# Shaping an antibody interface against a DUF3297 family protein

A binder to this site on the DUF3297 family protein from Brevundimonas faces a mixed chemical problem. Hydrophobic side chains lie among charged residues and exposed backbone, so covering the nonpolar surface also takes water from polar groups, which then need new partners.

Target sequence: MTDTLPDRLSVDPDSPFHDAEVLTRDIGVRFKGEEKTNVEEYCVSEGWVRLAVGKRVDRRGKALTVKLQGPVEPYFKQA

Starting antibody Fv: VH: EVQLQQSGAELVRAGSSVKMSCKASGYTLSSNEINWVKQRPGQGLEWIGYIQAGNGYTKYNEKFKGKTTLTVDKSSSTAYMQLRSLTSEDSAVYFCARTPSFSPGGAFQYWGQGTTLTVSS VL: DISMTQGTSSLSARLGDRVTISCRASQDVLNNLNWYQQKPDGTVSLLIYYAKHLQSGVPSRFSGSGSGTDYSLTISTLEQEDIATYFCQQNLYDTTTFGGGTKLEIK

The two are predicted to dock like this:
Amino acid sequence: MTDTLPDRLSVDPDSPFHDAEVLTRDIGVRFKGEEKTNVEEYCVSEGWVRLAVGKRVDRRGKALTVKLQGPVEPYFKQA
Amino acid sequence: EVQLQQSGAELVRAGSSVKMSCKASGYTLSSNEINWVKQRPGQGLEWIGYIQAGNGYTKYNEKFKGKTTLTVDKSSSTAYMQLRSLTSEDSAVYFCARTPSFSPGGAFQYWGQGTTLTVSS
Amino acid sequence: DISMTQGTSSLSARLGDRVTISCRASQDVLNNLNWYQQKPDGTVSLLIYYAKHLQSGVPSRFSGSGSGTDYSLTISTLEQEDIATYFCQQNLYDTTTFGGGTKLEIK
């Protein structure tokens, strides 16, 4: 298992940024300094997160998200 | 590595209540959903409900409303399920299972070993 | 409520056989369909999520397929350790339902 998180990570299994092995780890995401519990994807270098809108899904059955710009800090919760 | 350790087997009288636990080790429960699942002997899996560990929000299968209360103690990383007004129909193995830390609505990625409940008359 | 039906409750096959287990949903679940294995000792583990994606650590002989209301789990070459009961599950919205299970035995 790696001790570093990728720059970009998605829970969407069809995303090129999906990493099933990394996603077995206990991961948290801070956005603008606050813990977010509804993150579906992040990118640190570009500075954004995609947040789920409740339990709503789009036409493909994937989580409906909104994209927010700002500082992103992913971390392993048990590090 | 995430492990869910469930409390030991219970033998209880009909009409009483029982509270069983599901403890996460090597892991913090702050953003996950903990789901509970019932399995009667020789039967399939039946979803009871979930609790979101971060905020305590619960959702129940309608069949289990009034029977079941789900709680979480974040300081000990332990989820609890209480069953009340026990009958022989409540005799089953009960599992806890969690979704991925990154997506609380996902598949049940990890499962506890199950707690066997036997309700005697 | 979305009901899940596994048409076969018990299935026998020989070692090395290709095995397919089916699952039908009462409505389109938009690939929000997962497969679990329960070993004889009662241990439950995730095999497949989102219809066809293999969970980390699961052998490549397992695969999932289907869409809409009809889904399948396939074991390409049956091994002794694959003796288990297999459950499908839909998780499209904020409630979830399991299929009735298919018990796989080796003859």
């Amino acid at each position: 298992m790696t001790d570093t998180l990728p720059d970009r990570l998605s829970v969407d299994p069809d995303s090129p940024f999906h990493d099933a092995e990394v996603l077995t780890r206990d991961i948290g995401v801070r956005f603008k300094g606050e813990e977010k519990t509804n993150v579906e994807e992040y990118c640190v270098s570009e500075g954004w997160v995609r947040l789920a809108v409740g339990k709503r899904v789009d036409r493909r059955g994937k989580a409906l998200t909104v994209k927010l710009q700002g500082p992103v800090e992913p971390y392993f919760k048990q590090a | 590595e995430v492990q869910l350790q469930q409390s030991g087997a219970e033998l209880v009288r009909a009409g009483s209540s029982v509270k069983m636990s599901c403890k996460a080790s090597g892991y913090t429960l702050s953003s996950n959903e903990i789901n509970w699942v019932k399995q009667r002997p020789g039967q399939g899996l039946e979803w009871i409900g979930y609790i979101q560990a971060g905020n305590g929000y619960t959702k129940y299968n309608e069949k289990f409303k009034g029977k079941t209360t789900l709680t979480v103690d974040k300081s000990s990383s332990t989820a609890y399920m209480q069953l009340r007004s026990l009958t022989s129909e409540d005799s089953a193995v009960y599992f806890c299972a969690r979704t991925p830390s990154f997506s609380p609505g996902g598949a049940f990625q990890y499962w506890g070993q199950g707690t066997t409940l036997t309700v005697s008359s | 409520d979305i009901s899940m039906t596994q048409g076969t409750s018990s299935l026998s096959a020989r070692l090395g056989d290709r095995v397919t287990i089916s699952c039908r949903a009462s409505q389109d679940v938009l690939n929000n369909l997962n497969w679990y294995q329960q070993k004889p000792d009662g241990t439950v583990s995730l095999l497949i999520y989102y219809a066809k994606h293999l969970q980390s650590g699961v052998p490549s002989r397992f695969s999932g397929s289907g869409s809409g209301t009809d889904y399948s789990l396939t074991i390409s070459t049956l091994e002794q350790e694959d003796i288990a009961t297999y459950f499908c599950q839909q998780n499209l919205y904020d409630t979830t339902t399991f299929g009735g299970g298919t018990k796989l035995e080796i003859k």

All structures and binding outcomes described here are computational predictions, not laboratory measurements. The prefixes H: and L: mark the antibody's heavy and light chains, and unprefixed residues belong to the target. Numbering is sequential along each chain and follows no antibody convention.

In the starting design, H:F102 of CDR-H3 sits in a pocket whose lining includes L9, V11, L23, I27, V39 and Y42. The light chain covers P13 and the loop around G61, while H:E33 forms a salt bridge with K55. Each trial modifies the running best, initially this design, and is judged against it.

## CDR-H3 and the light-chain framework

Trial 1, H:F102A/L:Y49H, is predicted to be very harmful. Alanine removes the ring that fills the pocket, and histidine replaces a framework tyrosine that lies against P13 and hydrogen-bonds to H18. The variant cannot be placed reliably on the target, and either loss could be responsible.

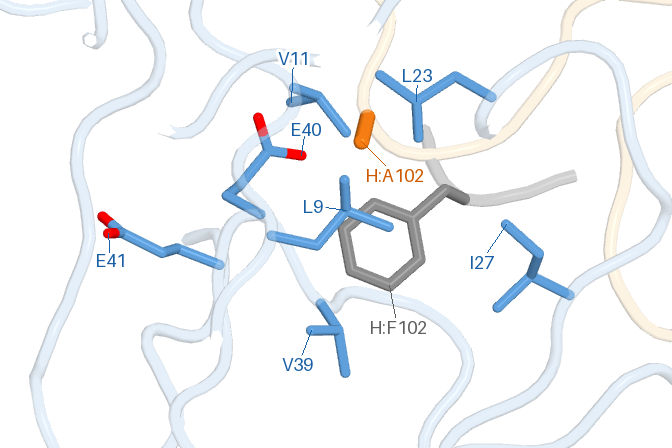
H:F102A is overlaid on the earlier pose near L9, V11 and L23, with the old side chain gray, the new one orange and target residues blue. In every panel, a dashed line is a polar contact in that particular model; a bond that most other predictions lack is treated as absent in the text.

Trial 2, H:F102M/H:G106S, scores above the starting design and becomes the running best. Methionine keeps L9, V11, L23, V29, V39 and Y42 but gives up I27, E40 and E41. Nearby, H:S101 gains a backbone hydrogen bond with V39, and H:P104 meets L23. A flexible side chain may let the loop settle better, although H:S106, with no stable target contact, could also influence its shape.

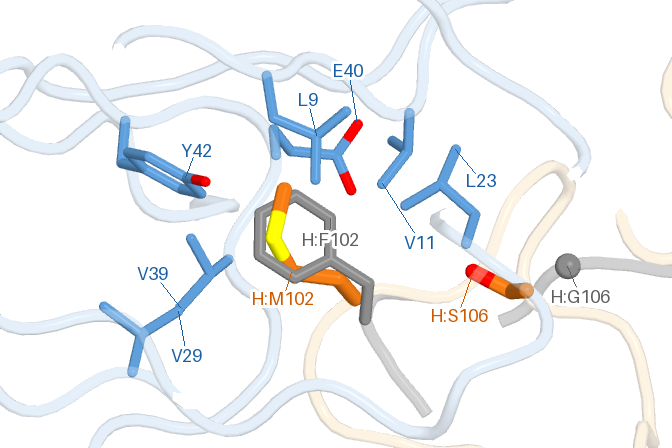
H:F102M/H:G106S is shown with L9, V11, L23, V39 and Y42.

Trial 3, H:S101I/H:Q109Y, is predicted to diminish binding. Isoleucine touches E35, T37, V39 and K77, but the backbone hydrogen bonds to N38 and V39 disappear. Tyrosine loses the glutamine's bond to the L23 backbone. The added packing apparently fails to repay these polar losses.

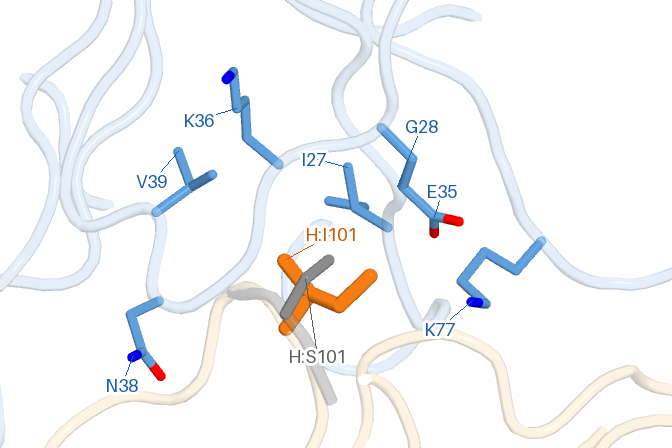
H:S101I is shown with E35, N38, V39 and K77.

Trial 4, H:Y110N/L:Y49N, scores far below the running best. The original tyrosines hydrogen-bond to the T24 backbone and to H18, respectively. Asparagine is probably too short to substitute, but without a dependable model of the complex, the two effects remain unresolved.

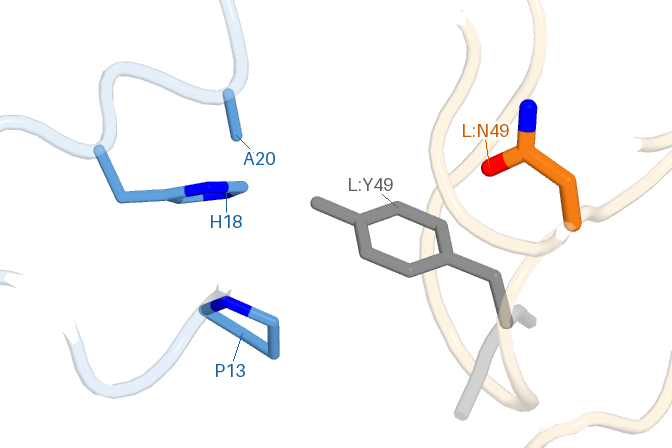
L:Y49N is shown with P13, H18 and A20.

Trial 5, H:S101G/L:Y93R, is predicted to be harmless but brings no gain, so it is not kept. Glycine bonds through its backbone to D26 in place of N38 and V39. In CDR-L3, arginine surrenders the tyrosine's contact with V57 and only grazes K55. New CDR-H1 contacts with K77 and Q78 may offset the losses.

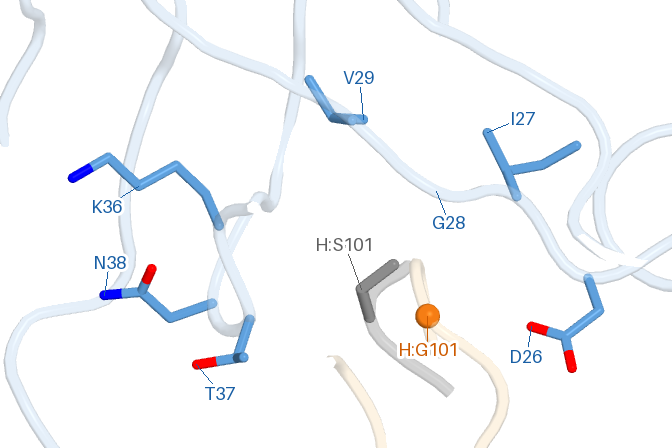
H:S101G is shown with D26, I27, T37 and N38.

## The light-chain loops and the pocket

With L:L30Y/L:L92V in trial 6, the modelled interface deteriorates. Valine still meets V57, while the CDR-L1 tyrosine keeps G61 and exchanges R60 for V57. L:Y50 loses its bond to the R60 backbone, and packing against H18 declines. The larger ring may displace the light chain, though the valine could contribute.

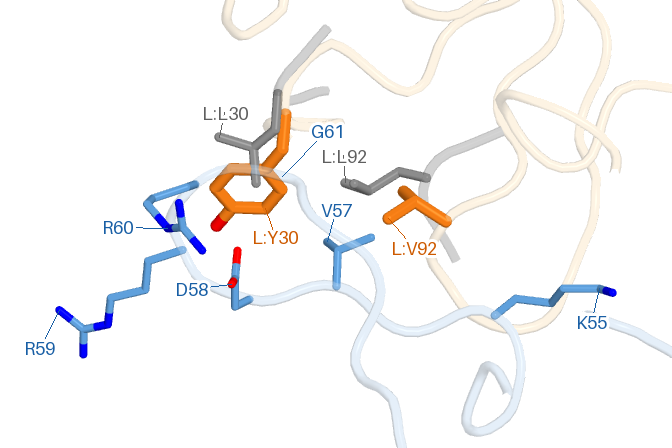
L:L30Y/L:L92V is shown with V57, R60 and G61.

Trial 7, H:M102F/L:L30Y, is far inferior by the score. Both the pocket methionine and the leucine beside R60 and G61 become aromatic, and no trustworthy binding arrangement emerges. Phenylalanine fits the starting design, which casts suspicion on L:L30Y or the combination.

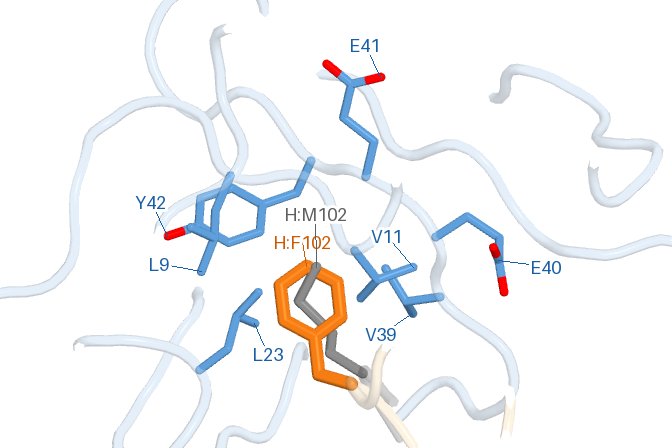
H:M102F is shown with L9, V11, L23 and Y42.

Trial 8, H:Q52E/H:M102I, is predicted to be harmful. In CDR-H2, glutamate loses the glutamine's marginal contacts with N38 and K55 and forms no salt bridge. Isoleucine stays in the pocket, trading V29 for I27. Its branched shape may fit less comfortably, but the new charge could also be costly.

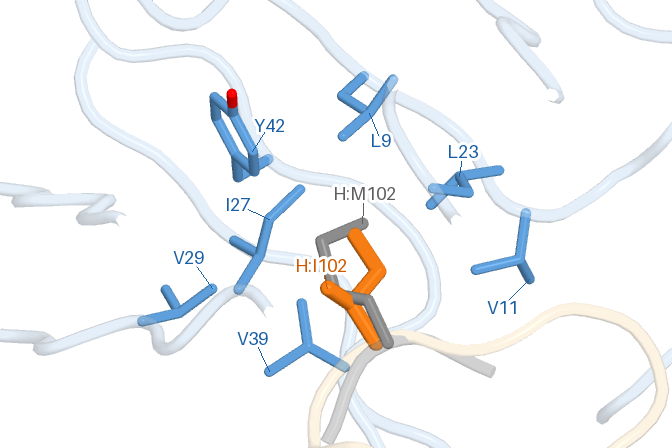
H:M102I is shown with L23, I27, V29 and V39.

Trial 9, H:M102I/L:Y93G, scores below the running best. Isoleucine gains I27 but loses L23 and V29, while glycine removes the ring that rests on V57. Both isoleucine variants thus suggest that branching near the backbone suits this pocket poorly, although neither isolates it.

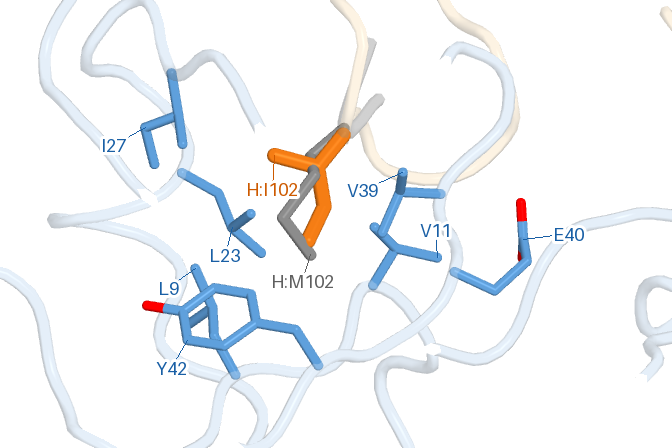
H:M102I is shown with L9, V11, I27 and Y42.

Trial 10, L:Y49N/L:S56A, is predicted to diminish binding greatly. Asparagine holds neither P13 nor H18, and H:P104 loses H18 and L23. Alanine in CDR-L2 touches T24 where serine touches E21. Every variant lacking L:Y49 fares very badly, suggesting that its ring and hydroxyl brace this region, though each carries a second substitution.

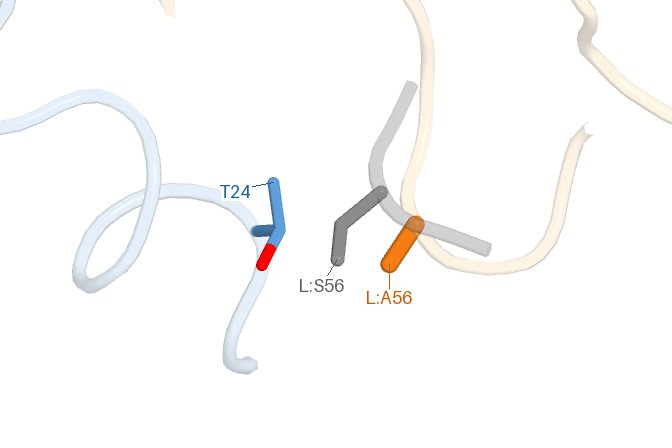
L:S56A is shown with T24, with the old binder overlaid on the new pose.

## The heavy-chain loops and the polar rim

Trial 11, H:S31Q/L:D94E, scores about level with the running best and is not kept. The longer glutamine in CDR-H1 retains the hydrogen bond to K77 and adds bonds to E35 and Y75. Glutamate lies against K55 as aspartate does. Surface hydrogen bonds compete with water, which may explain the lack of gain.

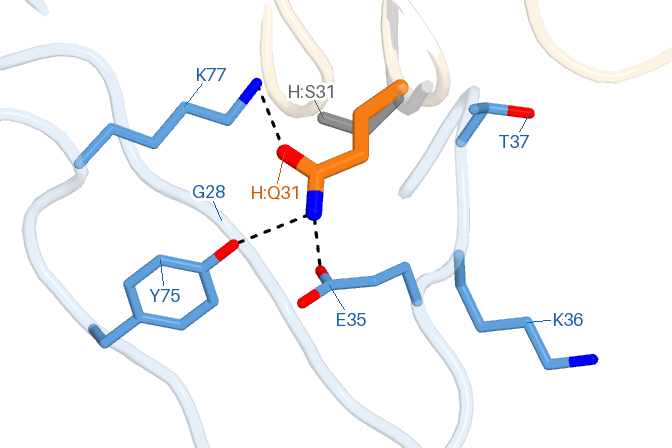
H:S31Q is shown with E35, Y75 and K77.

With H:G105R/H:A107T in trial 12, the modelled interface improves, and both substitutions join the running best. Neither original residue has a lasting target contact. Arginine now reaches the G61 backbone, whose carbonyl is a natural partner for its hydrogen-bond donors. Threonine stays clear of the target but may shape CDR-H3. Elsewhere, H:N32 bonds to K77 and H:P100 meets D26, while H:S101 loses its bond with V39. The gain may therefore reflect a broader resettling.

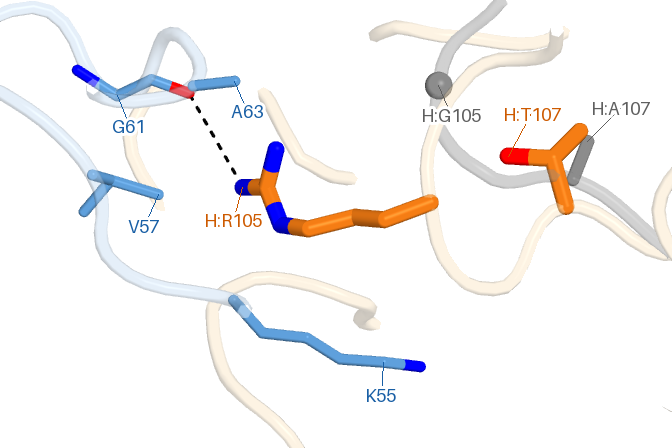
H:G105R/H:A107T is shown with K55, V57, G61 and A63, with the old binder overlaid on the new pose.

Trial 13, H:S31R/L:L30H, is inferior by the score. Histidine preserves the contacts with R60 and G61. Arginine lies against E35 and T37 but lacks the hydrogen bonds that serine now makes to E35 and K77. The bonds from H:N32 to K77 and H:S106 to K55 also vanish. A bulky positive group beside K77 is a plausible cause.

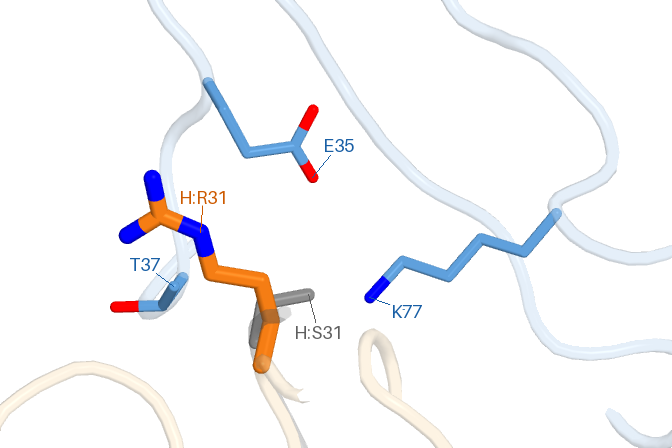
H:S31R is shown with E35, T37 and K77.

Trial 14, H:G26Y/H:M102L, is predicted to be harmless, with no advantage, and the running best stands. Leucine reproduces methionine's pocket contacts except E41, suggesting that it is an adequate replacement. The CDR-H1 tyrosine hydrogen-bonds to D26 and touches Q78, but H:P100 and H:S101 release D26, perhaps cancelling any benefit.

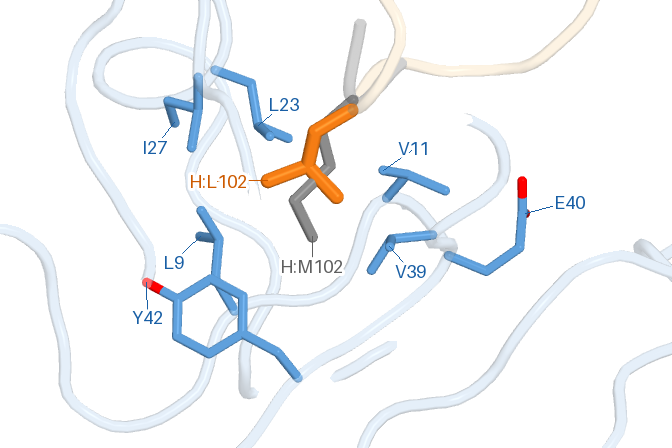
H:M102L is shown with L9, L23, I27 and Y42.

Trial 15, H:P104R/H:R105Y, leaves predicted binding about unchanged and is not kept. Where proline only brushes V11, arginine forms a salt bridge with E40 and bonds to the K55 and R56 backbone. Tyrosine exchanges the G61 backbone bond for one to A63 and rests against V11, D12, P13 and K62. Lost CDR-H1 bonds to E35 and K77 may balance these additions.

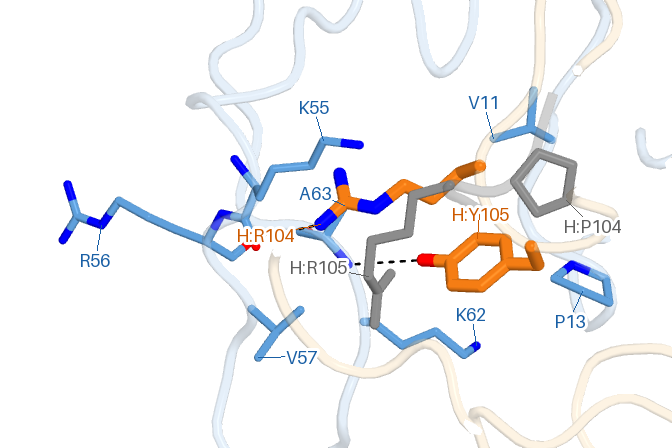
H:P104R/H:R105Y is shown with V11, P13, K55 and A63, with the old binder overlaid on the new pose.

## The interface as a whole

The best design comes from trial 12. It carries H:F102M/H:G105R/H:G106S/H:A107T, scores far above the starting design and has a confidently predicted interface.

Final sequences: VH: EVQLQQSGAELVRAGSSVKMSCKASGYTLSSNEINWVKQRPGQGLEWIGYIQAGNGYTKYNEKFKGKTTLTVDKSSSTAYMQLRSLTSEDSAVYFCARTPSMSPRSTFQYWGQGTTLTVSS VL: DISMTQGTSSLSARLGDRVTISCRASQDVLNNLNWYQQKPDGTVSLLIYYAKHLQSGVPSRFSGSGSGTDYSLTISTLEQEDIATYFCQQNLYDTTTFGGGTKLEIK

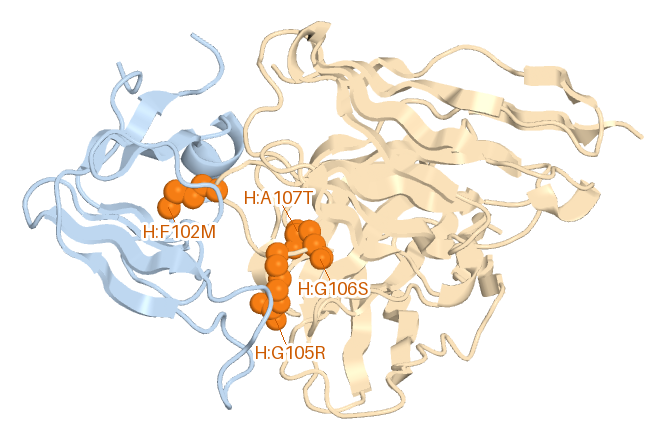
The final complex shows the target in pale blue and the binder in pale orange, with side chains that differ from the start as orange spheres.

The predictions favor a substantial, flexible hydrophobic side chain at H:102, with methionine in the best design and leucine apparently tolerated. They also favor tyrosine at L:49 against P13 and H18, and leucine at L:30 beside R60 and G61. Around these sit polar partners: H:E33 for K55, H:R98 for D26, and a neutral hydrogen-bonding residue at H:31 for E35 and K77. At H:105, a long side chain that bonds to target backbone appears suitable, either arginine alongside H:T107 or tyrosine when H:R104 is added.

The predictions argue against alanine or isoleucine in the pocket, replacement of L:Y49, aromatic rings at L:30, arginine at H:31, and trading backbone hydrogen bonds for bulk. Because the substitutions come in pairs, each preference is an inference. Extra rim contacts alone do not ensure better predicted binding, since they often arrive at the expense of existing ones.